# Interface variants of a nanobody against 7,8-dihydroneopterin aldolase

The starting design was a nanobody (VHH) modelled with all three of its CDR loops against a largely helical surface of 7,8-dihydroneopterin aldolase from Verrucomicrobiaceae.

Target sequence: MESLHQIEIRRLKVSCHIGVPEEERALPQQLRVTVKLTSATPFEAMGDEISRTLDYAALASAIQDLSSARPRRLIETLAADVADLVLESPVVKSVEVTVEKHILPDTECVAVHLRRGR

Starting design: QLQLVETGGGLVKPGGSLRLSCVVSGFPLSLFSMAWVRQAPGKELEWVSTIRNFSGAIYYEDSVRGRFTISTDNAKNTLYLQMSSLKPEDTAVYYCARAIVLRGRVYLPFGPWGQGTQVTVSS

Residues are numbered sequentially along each chain, not by an antibody scheme. In CDR1, L31 rested on target A57 and A58. In CDR2, R52 formed a salt bridge with target E88, and F54 lay against target L54, L59 and S89. In CDR3, I100 and L102 met the target around L66, while R98 paired with target D65 and R103 with target D81 and D84.

Structures and outcomes alike are computational: a prediction, not an assay, decided each comparison. Each round applied one or more swaps to the working design, the best variant up to that point.

## Round 1: L31G, N53T and I58K

L31G, N53T and I58K together gave what was predicted to be a poorer binder than the starting design. L31 had covered target A57 and A58, N53 had grazed A58, and binder I58 had no consistent partner. The variant could not be placed reliably on the target. Losing the leucine's nonpolar surface may have contributed, but the swaps were not separated.

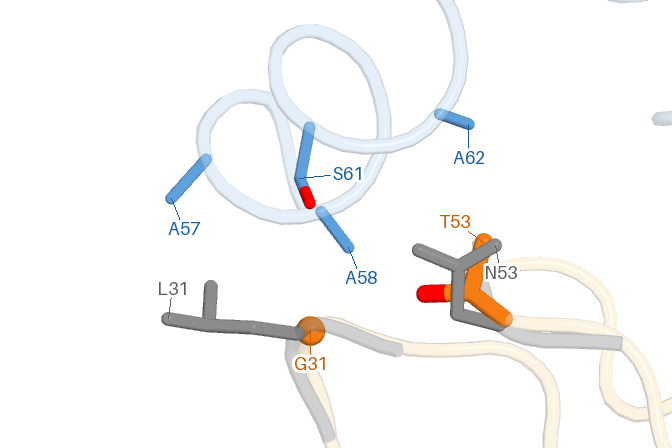
L31G and N53T laid onto the earlier pose, with old side chains in gray, new ones in orange and target A57, A58, S61 and A62 in blue. The close-ups each come from a single predicted structure, whose polar contacts are dashed; the text follows the consensus of the predictions, so the two can differ.

## Round 2: L31Y

The model suggested that L31Y left affinity for the target higher than before. The tyrosine kept the leucine's contact with target A58, gave up A57, and lay against loop residue D55, hydrogen bonding to its backbone. Binder R98 also gained a hydrogen bond to target S61. A ring with a polar tip probably suits this junction of loop and helix, where backbone groups are accessible. L31Y was carried forward.

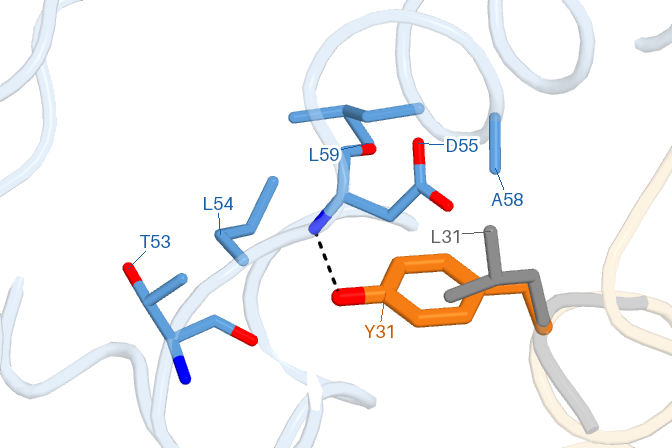
L31Y beside target L54, D55 and A58, with the old binder laid onto the new pose.

## Round 3: P109I

In silico, P109I lowered affinity for the target. This CDR3 proline had sat against target D65 and A69, a helical turn apart, and no dependable pose emerged with isoleucine. Proline restricts the backbone, so it may have shaped the loop as well as touching the helix. P109 stayed.

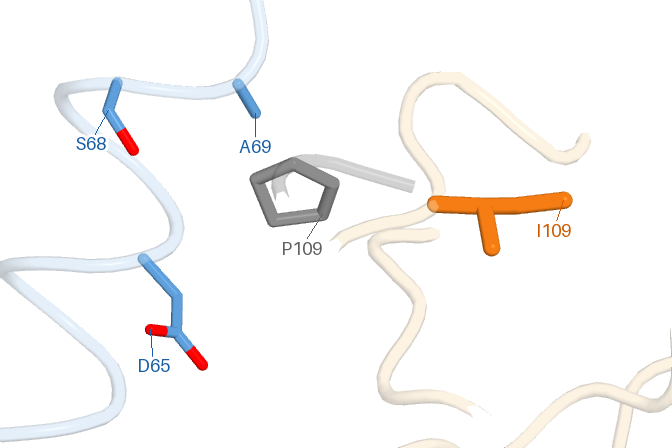
P109I laid onto the earlier pose, near target D65, S68 and A69.

## Round 4: F32W

Under F32W, the interface was predicted to become much weaker. F32, in CDR1, had lain across target A58, S61 and A62, whose small side chains let a ring approach the helix closely. The variant's placement was uncertain, but the larger indole plausibly did not fit the same space. The swap was dropped.

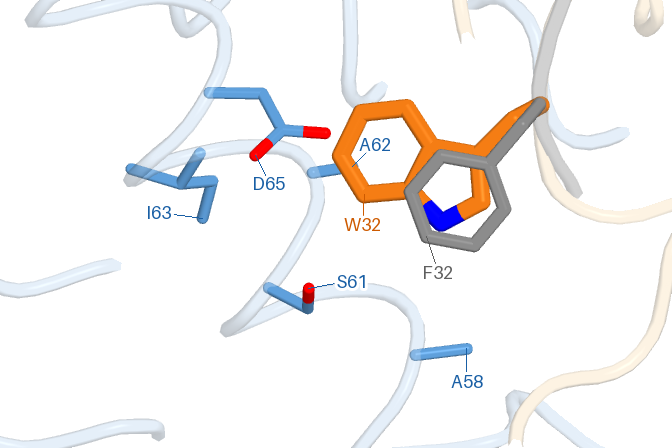
F32W laid onto the earlier pose, near target A58, S61 and A62.

## Round 5: F54P

Variant F54P showed a large loss in computed affinity. In the working design, this CDR2 phenylalanine rested on target E88, S89 and P90, where a helix runs into a loop. The proline variant had no well-defined binding mode. Proline removes the aromatic surface and constrains the backbone, and either change could have been responsible. F54 was retained.

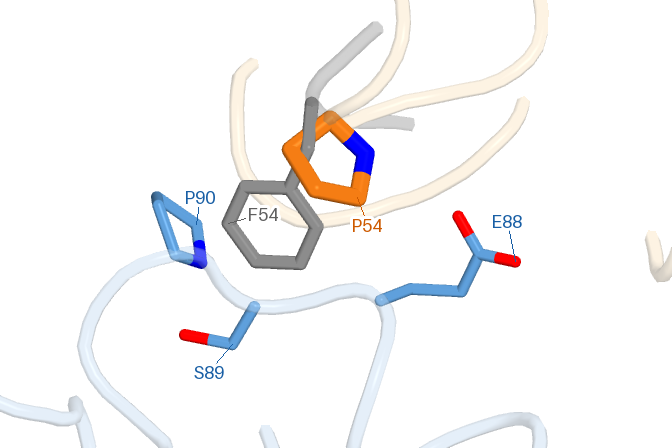
F54P laid onto the earlier pose, near target E88, S89 and P90.

## Round 6: Y107I

With Y107I, the nanobody was predicted to be a far poorer binder than the working design. Y107, in CDR3, had covered target A69 and R70, and the variant yielded no trustworthy pose. A flat ring can lie along an arginine side chain, an arrangement that the shorter, branched isoleucine probably could not reproduce. The tyrosine stayed.

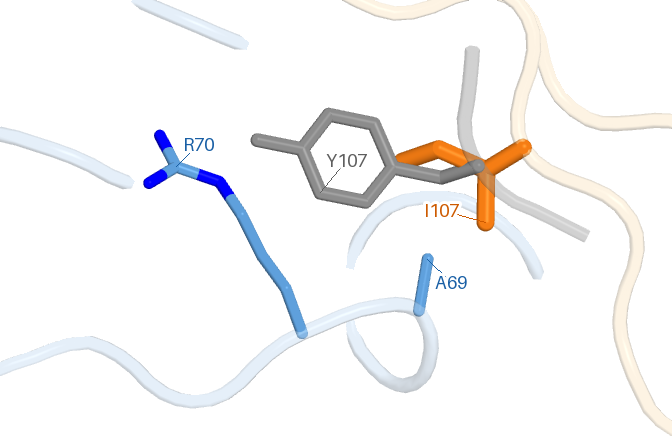
Y107I with target A69 and R70.

## Round 7: F32V

The model suggested that F32V left affinity far lower than before. The swap removed the ring that had spanned target A58, S61 and A62, and the complex could no longer be modelled with confidence. Since both a larger and a smaller hydrophobic residue fared badly, this site appeared to select for shape as well as nonpolar character. F32 was kept.

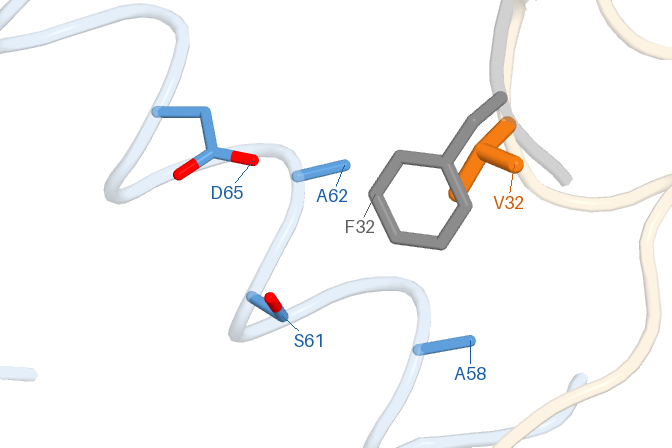
F32V with target A58, S61, A62 and D65.

## Round 8: N53R

In silico, N53R raised affinity for the target substantially. In the working design, this CDR2 asparagine had only brushed target L85 and E88. Arginine lay against both, formed a salt bridge with E88 and hydrogen bonded to the backbone of L85. Its length and positive charge probably turned a marginal position into an anchor, next to binder R52, which already paired with the same glutamate. N53R joined L31Y in the working design.

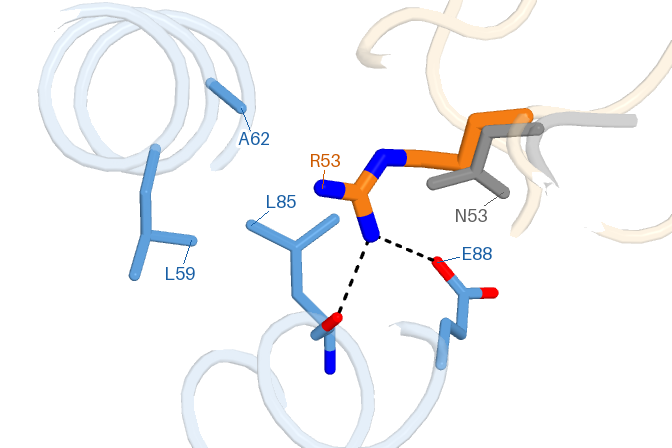
N53R with target L59, A62, L85 and E88.

## Round 9: R53S

Under R53S, the interface was expected to become much weaker. Serine has neither the charge to pair with target E88 nor the long side chain that had lain against L85, and no reliable pose was obtained. Both small polar residues at this position thus ranked well below arginine, suggesting that the ability to hydrogen bond was not enough. R53 remained.

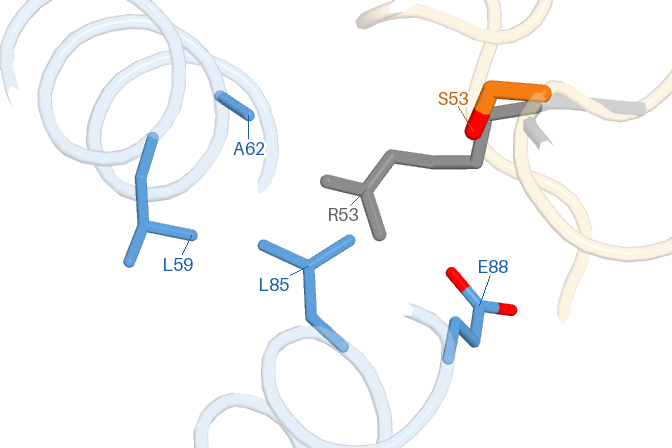
R53S laid onto the earlier pose, near target L85 and E88.

## Round 10: Y31I, L102S and Y107D

The variant carrying Y31I, L102S and Y107D showed a large loss in predicted affinity. Y31 had engaged target L54, D55 and A58, L102 had touched L66 and D81, and Y107 had covered A69 and R70. The new contacts could not be established. The swaps removed two rings and a leucine and added a negative charge facing a rather acidic surface, so no single cause could be assigned. None was kept.

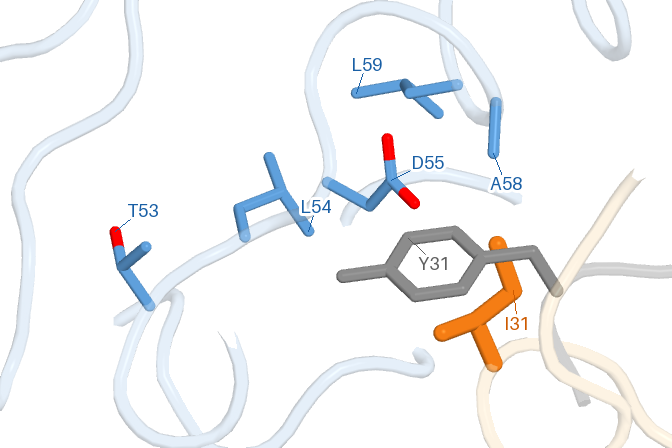
Y31I with target L54, D55, A58 and L59.

## Round 11: Y31R, R52E and R53Y

Y31R, R52E and R53Y made a far poorer predicted binder than the working design. They replaced the tyrosine bonded to the backbone of target D55 and both arginines paired with target E88, leaving the pose unresolved. A glutamate at binder position 52 would be expected to repel E88, although its share of the loss was not isolated. The working design was unchanged.

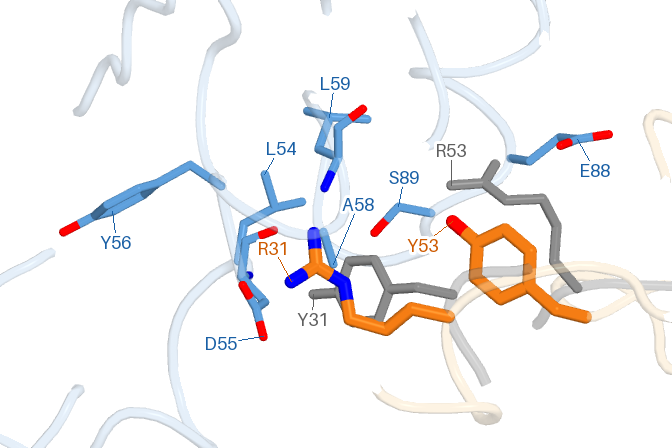
Y31R and R53Y laid onto the earlier pose, near target D55, A58 and E88.

## Round 12: I100F

The model suggested that I100F left affinity much lower than before. The CDR3 isoleucine had rested on target D65, L66 and A69. Phenylalanine kept D65 and L66 and reached A62 and L85, but it no longer touched A69, and neither did binder Y107. The bulkier ring may have shifted CDR3 away from that end of the helix, so that reaching new residues brought no net benefit. The swap was not adopted.

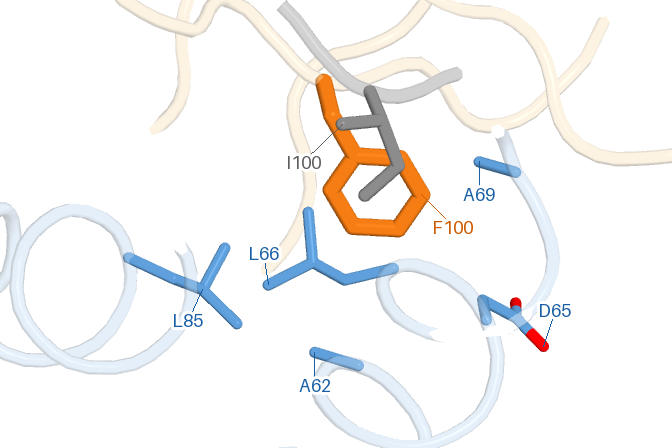
I100F with target A62, D65, L66, A69 and L85.

## Round 13: R98Y, R103Y and Y107M

Under R98Y, R103Y and Y107M, the modelled interface became much weaker. R98 had bonded to target S61 and D65, R103 had paired with D81 and D84, and Y107 had lain on A69 and R70. No credible placement was found for the variant. Removing two positive charges opposite acidic residues was a plausible cause, as was losing the ring at binder position 107. All three swaps were discarded.

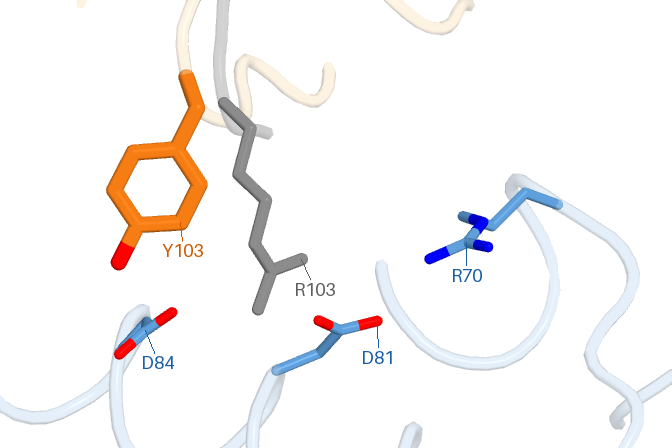
R103Y laid onto the earlier pose, near target R70, D81 and D84.

## Round 14: R52H, F54Q and R103H

The combination of R52H, F54Q and R103H showed a steep drop in computed affinity. The arginines had formed salt bridges with target E88, D81 and D84, and F54 had covered E88 through P90. Histidine is shorter than arginine and mostly uncharged at neutral pH, and glutamine offers no aromatic face. Any of these differences could have mattered, and the pose was too uncertain to tell them apart. The working design stood.

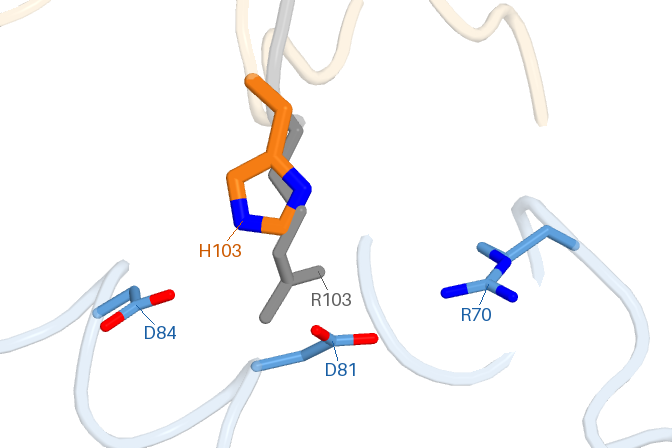
R103H laid onto the earlier pose, near target R70, D81 and D84.

## Round 15: R98S

Variant R98S showed a large loss in predicted affinity. The arginine had bridged adjacent turns of a target helix, with a hydrogen bond to S61 and a salt bridge to D65. The serine variant did not settle into a reliable pose, probably because a short, neutral side chain could not maintain that link. R98 was retained.

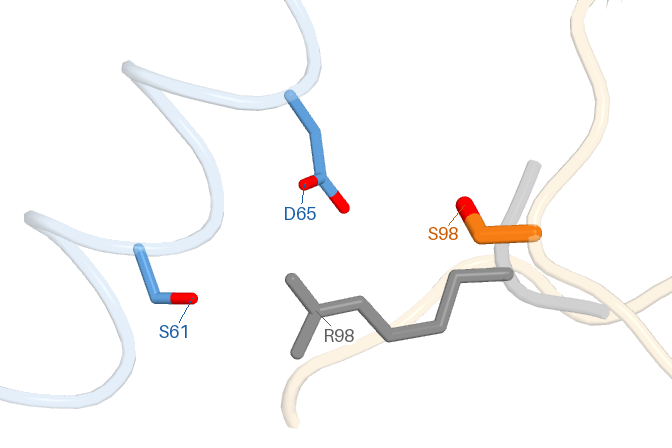
R98S laid onto the earlier pose, near target S61 and D65.

## Round 16: P28T, I100V and L102I

P28T, I100V and L102I together gave what was predicted to be a better binder than the working design. In CDR1, P28 had touched target A58, whereas threonine hydrogen bonded to D55. V100 kept the isoleucine's contacts with target D65, L66 and A69, and I102 stayed on L66 while trading D81 for R70. Elsewhere, binder Y31 gained contact with target L59, and R103 lost its salt bridge to D84. The new hydrogen bond or a closer CDR3 fit may have outweighed that loss, but no swap could be credited alone. All three were carried forward.

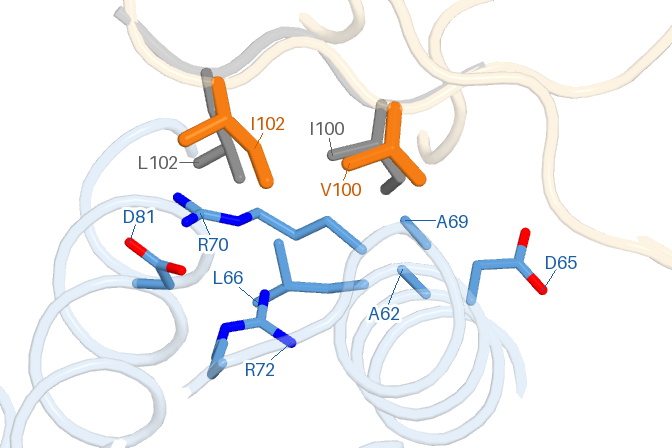
I100V and L102I with target D65, L66, A69, R70 and D81.

## The final design and what the predictions favor

The best design carried P28T, L31Y, N53R, I100V and L102I. It ranked far above the starting design, and its interface was predicted with confidence.

Final design: QLQLVETGGGLVKPGGSLRLSCVVSGFTLSYFSMAWVRQAPGKELEWVSTIRRFSGAIYYEDSVRGRFTISTDNAKNTLYLQMSSLKPEDTAVYYCARAVVIRGRVYLPFGPWGQGTQVTVSS

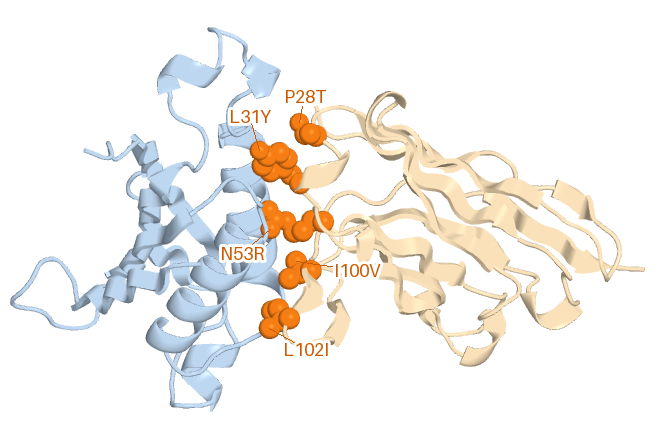
The final complex, with the target in pale blue, the binder in pale orange and the side chains that differ from the start as orange spheres.

The predictions favor a binder that fits closely along the target helix from A58 to A69 and meets the acidic residues on and around it with arginines. Single swaps support binder R98 opposite target D65 and binder R53 opposite target E88. R52 also pairs with E88 but was changed only in combination. The role of R103 is less certain, since it ended without its salt bridges and close to the like charge of target R70.

Aromatic residues are favored at four binder positions: tyrosine at 31 to reach the backbone of target D55, phenylalanine at 32 over the small helix residues, phenylalanine at 54 against target E88 to P90, and tyrosine at 107 over target A69 and R70. Compact side chains suit the surface around target D65 and L66, with valine or isoleucine at binder position 100, isoleucine or leucine at 102, and proline at 109. Threonine at 28 offers D55 another polar partner, although its own contribution is unknown.

The predictions argue against resizing F32, placing a bulky ring at 100, shortening R53 or R98 to serine, exchanging P109 for isoleucine, and giving up the aromatic rings at 54 or 107. Acidic replacements appeared only in multiple swaps that ranked far lower, so avoiding them is a reasonable inference rather than an isolated result.